# Mutations in an antibody Fv modelled against a Brachyspira DUF438 domain-containing protein

Target, a DUF438 domain-containing protein from Brachyspira: MKSLIVKLHCGESIEKIKREFENKLVKVSAEEVHNAMHELVNNGMSIDEAKRFFYIRTLVLKDAMDNNTGINYKAIDIFKEENRYIEKLLDEIIVNDNINLLEELYNNINRHYIKKESLFFTALKKYGNDEPSKVMSKVDRDILNELKYIISYCQKSNNQINFESIKLLKDHISDMIFKEENILIPLSVSVLTKEDFDNIQIKYGKNS

Starting Fv, with each chain numbered sequentially (H: heavy, L: light; target residues carry no prefix): VH: EVQLVESGGGLVQPGGSLRLSCAASGLISYSSTLRWVRQAPGKGLEWVSLIYYNDKTAYADSVKGRFIISRHNSKNILYLQMNSLRAEDTAVYFCARSYFVFDIDVWGQGTAVTVSA VL: DIQLTQSPSFLSASVGDRVTITCRASQGIGAYLAWYQQKPGRAPKLLIYAADDLESGVPSRFSGSGSGTVFTLTISSLQPEDFATYYCQQTKRLPLTFGQGTKLEIK

Folding the sequences together gives this model.
Amino acid sequence: MKSLIVKLHCGESIEKIKREFENKLVKVSAEEVHNAMHELVNNGMSIDEAKRFFYIRTLVLKDAMDNNTGINYKAIDIFKEENRYIEKLLDEIIVNDNINLLEELYNNINRHYIKKESLFFTALKKYGNDEPSKVMSKVDRDILNELKYIISYCQKSNNQINFESIKLLKDHISDMIFKEENILIPLSVSVLTKEDFDNIQIKYGKNS
Amino acid sequence: EVQLVESGGGLVQPGGSLRLSCAASGLISYSSTLRWVRQAPGKGLEWVSLIYYNDKTAYADSVKGRFIISRHNSKNILYLQMNSLRAEDTAVYFCARSYFVFDIDVWGQGTAVTVSA
Amino acid sequence: DIQLTQSPSFLSASVGDRVTITCRASQGIGAYLAWYQQKPGRAPKLLIYAADDLESGVPSRFSGSGSGTVFTLTISSLQPEDFATYYCQQTKRLPLTFGQGTKLEIK
Repeated sequence: MKSLIVKLHCGESIEKIKREFENKLVKVSAEEVHNAMHELVNNGMSIDEAKRFFYIRTLVLKDAMDNNTGINYKAIDIFKEENRYIEKLLDEIIVNDNINLLEELYNNINRHYIKKESLFFTALKKYGNDEPSKVMSKVDRDILNELKYIISYCQKSNNQINFESIKLLKDHISDMIFKEENILIPLSVSVLTKEDFDNIQIKYGKNS
Repeated sequence: EVQLVESGGGLVQPGGSLRLSCAASGLISYSSTLRWVRQAPGKGLEWVSLIYYNDKTAYADSVKGRFIISRHNSKNILYLQMNSLRAEDTAVYFCARSYFVFDIDVWGQGTAVTVSA
Repeated sequence: DIQLTQSPSFLSASVGDRVTITCRASQGIGAYLAWYQQKPGRAPKLLIYAADDLESGVPSRFSGSGSGTVFTLTISSLQPEDFATYYCQQTKRLPLTFGQGTKLEIK
């Protein structure tokens, strides 16, 4: 797995790598694929490189992830929909220069990260998966603090948002959304039981 | 608490190359932007380059194309590769950390670079 | 590019004096301004961020004010350790720029 990713990083064609992977592939679980990807990111691969490798992983690994489960969990759908709303708020803030949305953005991101940490990370710890959650929790706090500073500077600057600061924040949030939806959620699907997801759904409440 | 320690300064001839290093101790967070700032003898402060946590970079016009900012995969070591050095590059070079895109809250003690024949 | 001009470039004062240093930006920078102190042979030290917020550990005799294009650093009662060069820096946009500095010397 890692050797094929390195060959692609060195410029070999996707089609050649796909054939090599298929010829050598024994059954590969979604967890094994995601663990390799996660290790590369943690060992200093940039977020842009990780996104490229995720895209290529999807092209090279036929049904490996999909064959592990076809189950759709409501808690995952709600978690992803919170990300869509956060993205919408960011776009509206950038387009309309509207400081009134900054507090709403903060509150939505904060609630989203609390749910990630209290529900998904807690459940993953039961199965020995706590290294990714430690890294993501640090970044969650960093993103919230960046937004606090943006709000403070904006309030002092006659309610004008600094364009470069909000664009960089959007990059940081987008990178976190990418890690949540392409690393955390697939790991959770491969590791957590149906009972674990049922418990998460209950704590999200019934107003899904 | 973050501390920054520069190394790699020295005497070099015009047209030469030199690589500066900066070791960060303590926590380098997702919000850290690392910078190089220089000060020529008897002169003011001049921003040289920066690298964001997501590895995007920027350069002052005076060094663009000659200097390359980078960092180790661990994120705790910052580099400045200086090529095609000129006399006007003579300065003390400071490694610096800023929070996000804002002010510089941590400075190294600097490393001296002298470019002369 | 955003240019910062400090005035005065050189200032002579006595211990106990009130001192004001001005930084003018060539275009509006909101509150995206920091003040640094630098003693000879030493690294700069952050004093003020966001135009008027005092950095932790900096004495309360230092204060900042201003927004937009004109900013001031005030030292209410000079102490012997305050004789240094002071720089403003804008943090609104690239390229990041510093004022030319104000050297504060003992009278």

Every structure and binding effect described here was predicted by computation, not measured.

(1) H:D55G and H:D103E together raised computed binding over the starting design. In CDR-H2, H:D55 had only grazed S46, and glycine made no stable contact. In CDR-H3, H:E103 kept the aspartate's hydrogen bond to Y153, while nearby L:Y32 gained one to the N162 backbone. The longer acid may have reached the tyrosine more comfortably, although the two mutations were not separated. This mutant became the template.

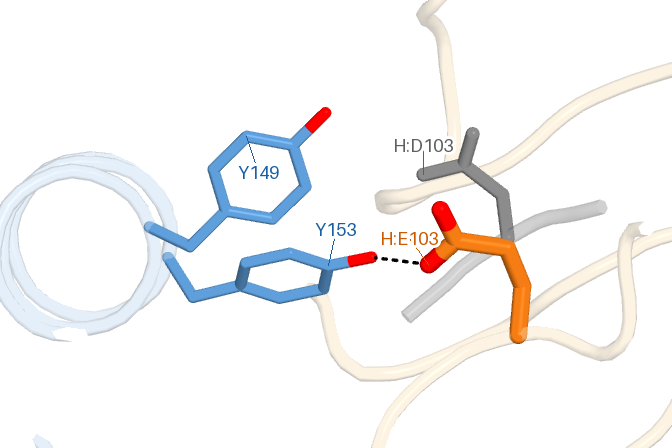
H:D103E beside Y149 and Y153, with the old side chain in gray, the new one in orange and target residues in blue. Only one of the repeated predictions is pictured each time, with dashes for its possible hydrogen bonds; the text follows the consensus of the predictions, so the two can differ.

(2) The predicted effect of H:F102W, L:G30L, L:D52N and L:K92G was negative. Tryptophan added I150 to the CDR-H3 packing, and L:L30 lay against S157 and Q160. However, the L:D52 salt bridge to K156 became a neutral hydrogen bond, and L:G92 lacked the lysine's bond to Q160. L:Y32 and L:T91 also lost hydrogen bonds to N162. These polar losses may have outweighed the added packing, and the template was kept.

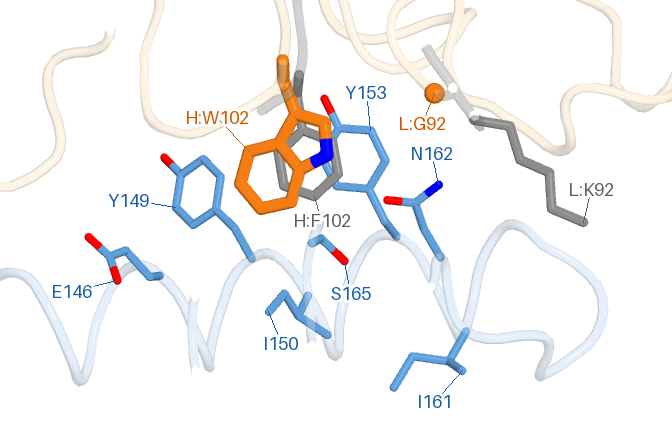
H:F102W and L:K92G with target residues including Y149, I150, Y153 and N162.

(3) A mutant carrying H:L27A, H:Y52D, H:K56L and L:Y32H came out far behind in the prediction, and its pose shifted. H:L27 had made only a marginal contact, but H:Y52 had packed on L168 and H:K56 had paired with D171; none of their replacements held a contact. In CDR-L1, histidine kept Y153 but lost the tyrosine's contacts with S157, Q160 and N162. Removing anchors from both chains probably unseated the Fv.

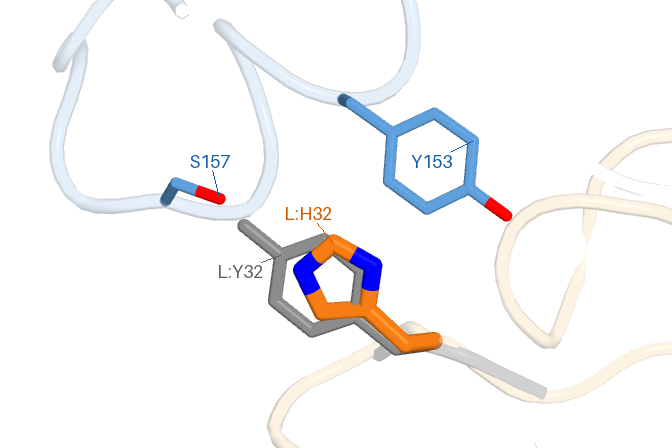
L:Y32H near Y153 and S157, with the old binder laid onto the new pose.

(4) Computed binding went up with H:A58R and H:F100L. Where alanine had made no lasting contact, H:R58 formed a salt bridge with E164, which H:Y52 now also engaged. At H:100 in CDR-H3, leucine kept the packing on E146, I150, S165 and L168 but gave up L169 and H172. The new charge pair was a plausible source of the gain, though a better fit of leucine between the helices could also have contributed. Both mutations entered the template.

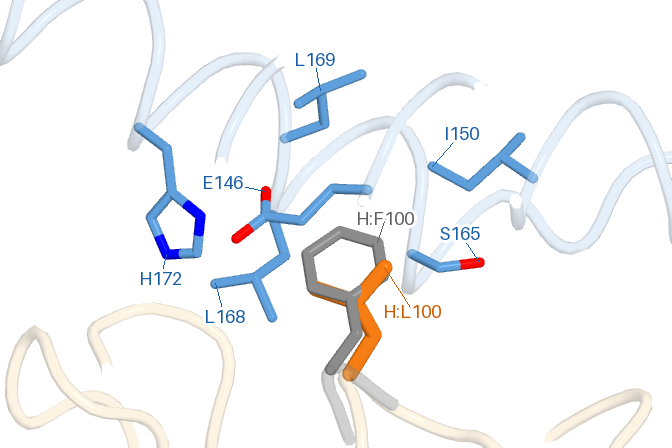
H:F100L among E146, I150, S165, L168, L169 and H172.

(5) H:R58Y with H:V101I left computed binding about level. Tyrosine replaced the salt bridge to E164 with a hydrogen bond, isoleucine added N162 to the valine's packing on E164, and the H:K56 salt bridge to D171 disappeared. Either a neutral donor served E164 adequately or the extra packing offset the losses. The template stayed as it was.

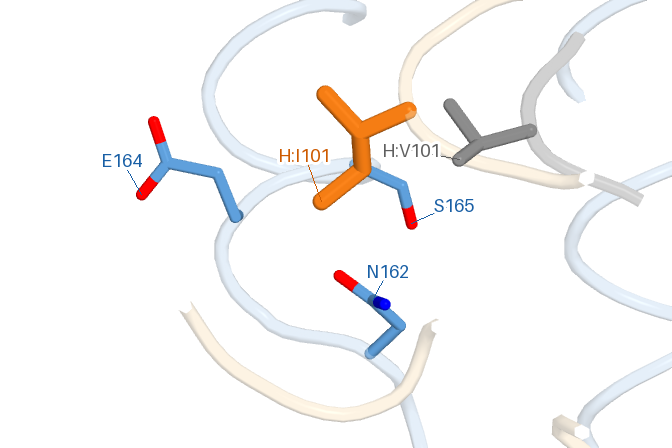
H:V101I beside N162, E164 and S165.

(6) The combination of H:S32D, H:Y52T, L:T91I and L:R93S had a positive predicted effect. H:T52 still packed on L168, though it lost the tyrosine's contacts with E164, and neighbouring H:N54 gained a hydrogen bond to D175. In CDR-L3, L:I91 kept the backbone bond to N162 and added nonpolar packing on the Y153 ring. H:32 and L:93 had no stable target contact before or after. The two new contacts may explain the gain, and all four mutations were carried forward.

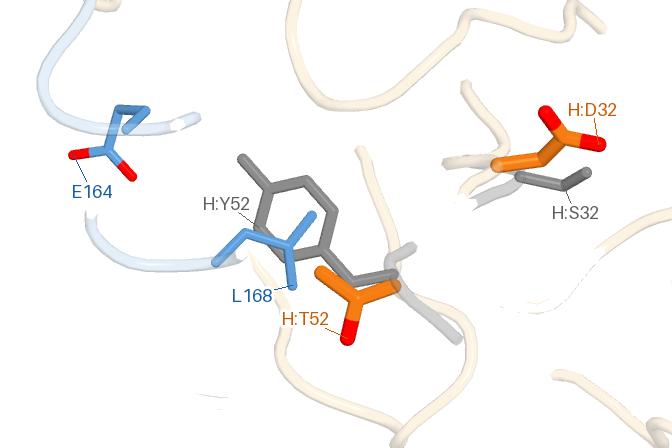
H:Y52T and H:S32D, shown with E164 and L168.

(7) H:L100I and L:D53T made no appreciable difference to the prediction and were not adopted. Isoleucine retained all of the leucine's partners and added Y149, consistent with a site that accepts either aliphatic shape. In CDR-L2, threonine hydrogen-bonded to K156 in place of a salt bridge. H:V101 lost its backbone bonds to N162 and S165, without an evident net cost.

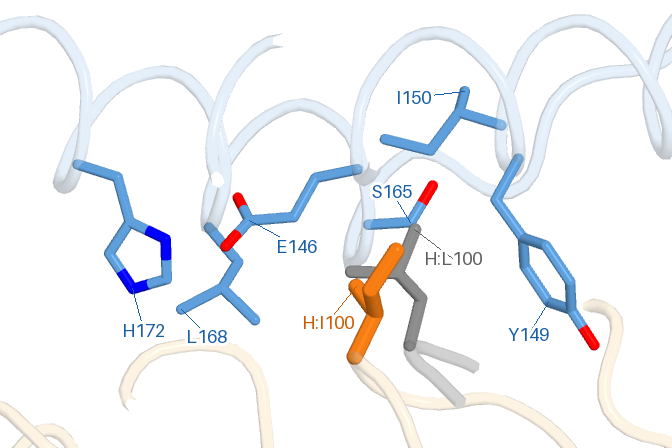
H:L100I among E146, Y149, I150, S165, L168 and H172.

(8) With H:S31Q and L:Y32K, computed binding fell sharply, and the Fv could not be placed reliably. H:S31 in CDR-H1 had hydrogen-bonded to E146. L:Y32 had packed on Y153, S157 and the Q160–N162 loop while bonding to that loop's backbone. A flexible lysine was probably a poor substitute for the ring, and glutamine may have been too long beside E146.

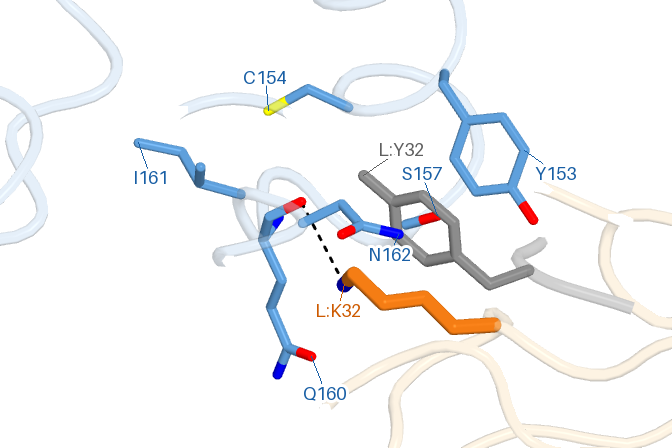
L:Y32K with Y153, C154, S157, Q160, I161 and N162.

(9) H:T52F plus H:E103L had a strongly negative predicted effect and left the binding mode uncertain. H:T52 had packed on L168, and H:E103 had hydrogen-bonded to both Y149 and Y153, which a leucine side chain cannot do. Because earlier templates had accommodated tyrosine at H:52, the loss of the glutamate seemed the likelier cause, but this was not isolated.

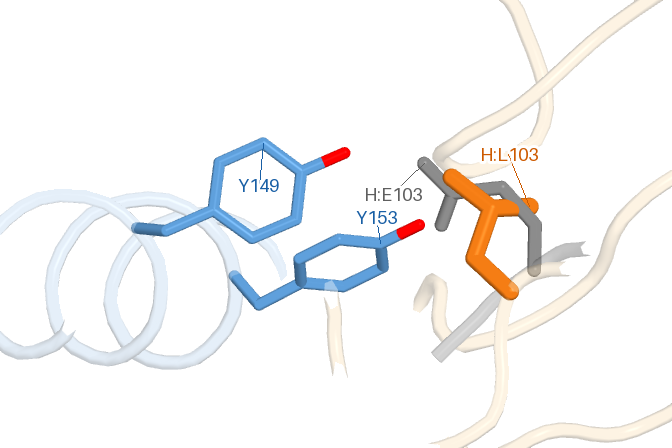
H:E103L near Y149 and Y153, with the mutant laid onto the earlier design's pose.

(10) Introducing H:Y99K, L:Y32F, L:D52E and L:I91R lowered computed binding greatly, and no dependable pose emerged. H:Y99 had packed on E146 and Y149 and bonded to the E146 backbone, and L:D52 had paired with K156. Phenylalanine at L:32 lacked the hydroxyl available for bonding to the target loop, while arginine at L:91 put a charge where isoleucine had met Y153. Any of these changes could have contributed.

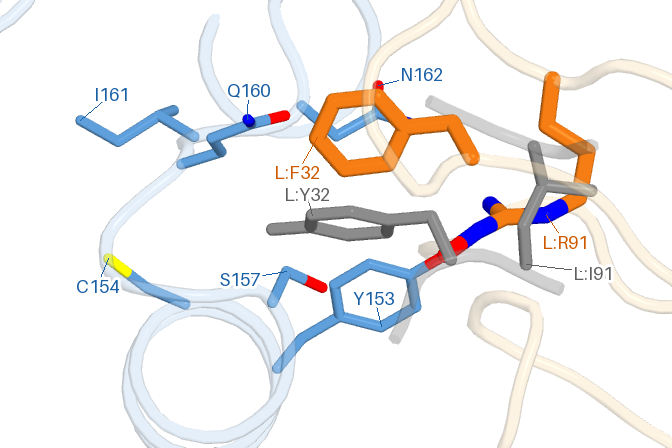
L:Y32F and L:I91R with Y153, C154, S157 and the Q160–N162 loop.

(11) The mutant with H:Y53L, H:E103F, L:K92A and L:L94I came out behind the template in the prediction. H:F103 packed on Y149 but formed neither of the glutamate's hydrogen bonds. L:A92 traded contacts with Q160 and I161 for a backbone bond to N162, and L:I94 only brushed E164, on which leucine had packed. H:53 had no steady contact in either form. Packing at H:103 apparently did not make up for the combined losses.

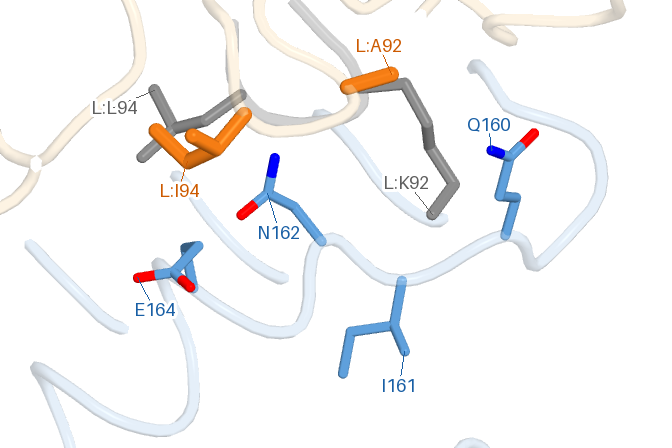
L:K92A and L:L94I beside Q160, I161, N162 and E164.

(12) Computed binding dropped steeply for H:Y30Q with H:E103L, and the model gave no trustworthy placement. In CDR-H1, H:Y30 had packed on V139 and H172, a span that glutamine would probably cover less well. This was the second large loss involving H:E103L, which pointed again to the bonds with Y149 and Y153 and left the cost of H:Y30Q unresolved.

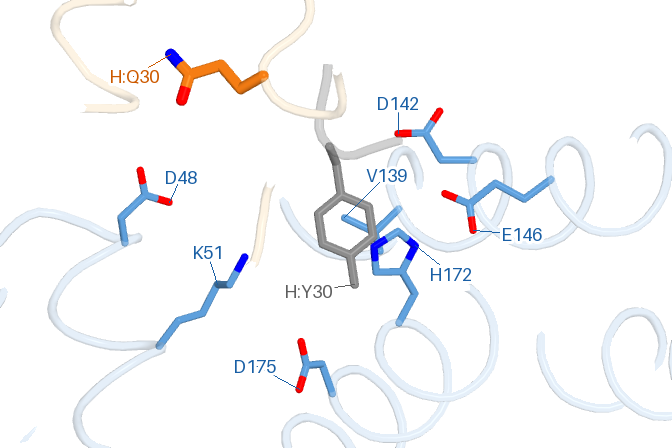
H:Y30Q with target residues including V139, D142, H172 and D175, the mutant being laid onto the earlier design's pose.

(13) H:Y53R, H:L100N, H:E103P and L:A50T were jointly negative in the prediction. H:N100 hydrogen-bonded to E146 and the S165 backbone but no longer packed on I150, and H:P103 touched Y153 without bonding to either tyrosine. L:T50 kept the packing on Y153 and K156 but lost the alanine's backbone bonds, while H:R53 found no partner. The new polar contacts at H:100 seemed insufficient to offset what was removed.

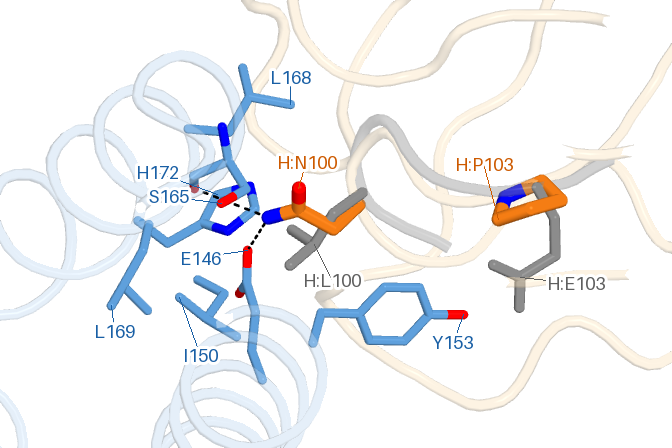
H:L100N and H:E103P with target residues including E146, I150, Y153, S165 and L168.

(14) Pairing H:Y53R with L:G30M put the mutant far behind in the prediction. H:R53 again made no steady contact. Methionine packed on S157 and Q160, which glycine had only skimmed, while L:Y32 lost its packing on Q160 and H:V101 its two backbone bonds. As with leucine in mutant 2, a side chain at L:30 may have disturbed L:Y32, but the contacts did not explain so large a drop.

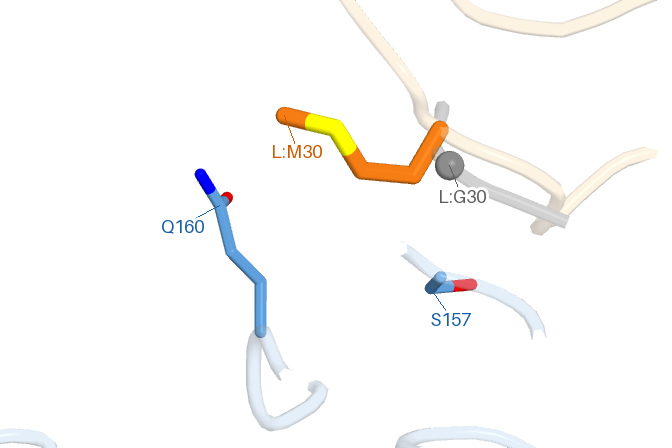
L:G30M beside S157 and Q160.

(15) Computed binding went down with H:L100F and H:F102L. The restored phenylalanine at H:100 regained L169, whereas leucine at H:102 kept Y149, Y153 and N162 but lost I150 and S165. The result suggested that the aromatic ring was more useful at H:102, beside the two target tyrosines, than at H:100.

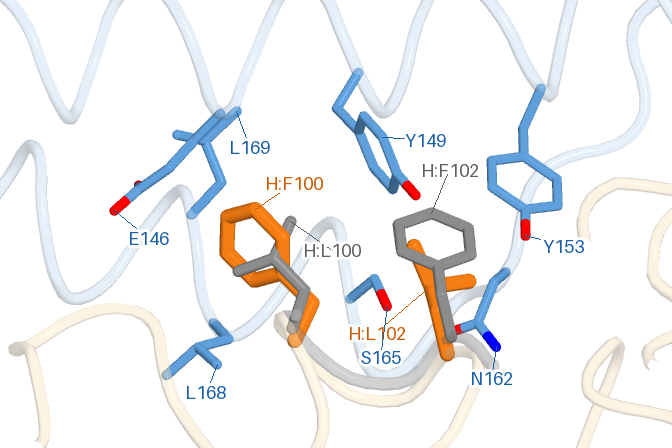
H:L100F and H:F102L with E146, Y149, Y153, N162, S165, L168 and L169.

(16) The predicted effect of H:V101Y and L:D52S was roughly neutral, so the template was retained. H:Y101 kept E164 and the backbone bond to S165, reached L168 and lost the bond to N162. L:S52 hydrogen-bonded to K156 instead of forming a salt bridge. Together with mutant 7, this suggested that one of the two CDR-L2 acids could give way to a small hydroxyl side chain.

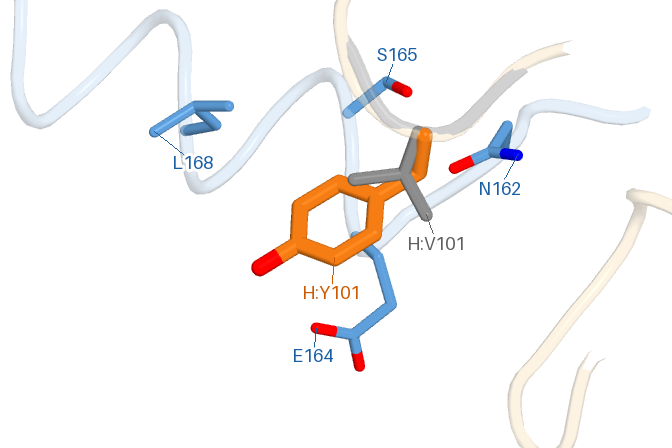
H:V101Y beside N162, E164, S165 and L168.

(17) H:T52P with L:Y32R reduced computed binding. Proline preserved the packing on L168, although H:N54 lost its bond to D175. L:R32 hydrogen-bonded to Q160 and the I161 backbone but reproduced none of the tyrosine's packing, and L:A31 lost its K156 contact and its bond to S157. Hydrogen bonds alone apparently could not replace the ring.

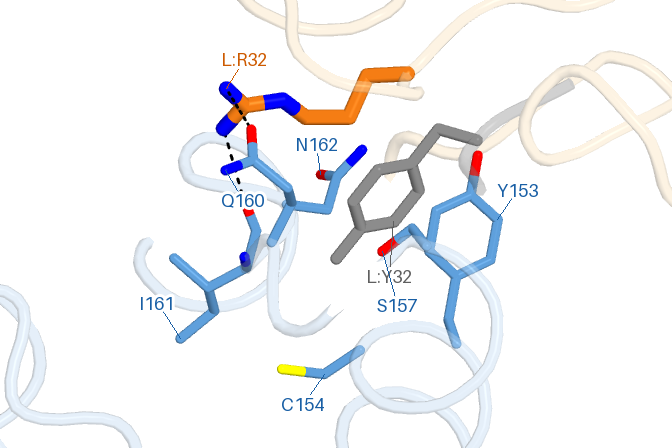
L:Y32R with Y153, C154, S157, Q160, I161 and N162.

The best design overall was mutant 6, which had a confidently modelled interface and came out far ahead of the start in the prediction. It carried H:S32D, H:Y52T, H:D55G, H:A58R, H:F100L, H:D103E, L:T91I and L:R93S.

Final Fv: VH: EVQLVESGGGLVQPGGSLRLSCAASGLISYSDTLRWVRQAPGKGLEWVSLITYNGKTRYADSVKGRFIISRHNSKNILYLQMNSLRAEDTAVYFCARSYLVFEIDVWGQGTAVTVSA VL: DIQLTQSPSFLSASVGDRVTITCRASQGIGAYLAWYQQKPGRAPKLLIYAADDLESGVPSRFSGSGSGTVFTLTISSLQPEDFATYYCQQIKSLPLTFGQGTKLEIK

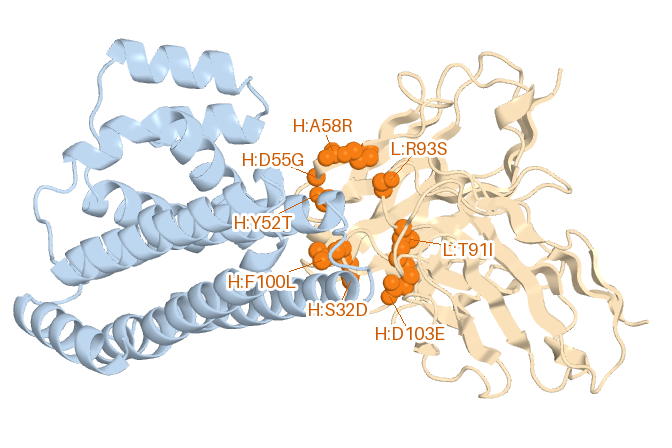
The final complex, with the target in pale blue, the binder in pale orange and side chains that differ from the start as orange spheres.

For this target, the predictions favored a CDR-H3 that covered the helical surface around Y149, I150, Y153 and L168, with tyrosine at H:99, leucine or isoleucine at H:100, phenylalanine at H:102 and glutamate at H:103 to bond to both target tyrosines. On the light chain, they favored L:Y32, offering both a ring and a hydroxyl to the Q160–N162 loop, with L:I91 against Y153 and small residues at L:30 and L:50. Around this core, H:Y30 covered V139 and H172, H:S31 and H:N54 bonded to E146 and D175, H:T52 met L168, and complementary charges faced D171 (H:K56), E164 (H:R58) and K156 (L:D52 and L:D53). H:101 accepted larger side chains, and H:58, L:52 and L:53 each tolerated a neutral hydroxyl donor. The changes to avoid, on these predictions, were replacing L:Y32, putting a nonpolar residue at H:103 and adding bulk at L:30. Every mutant with one of them fell behind, although each also carried other mutations, so these preferences remained inferences.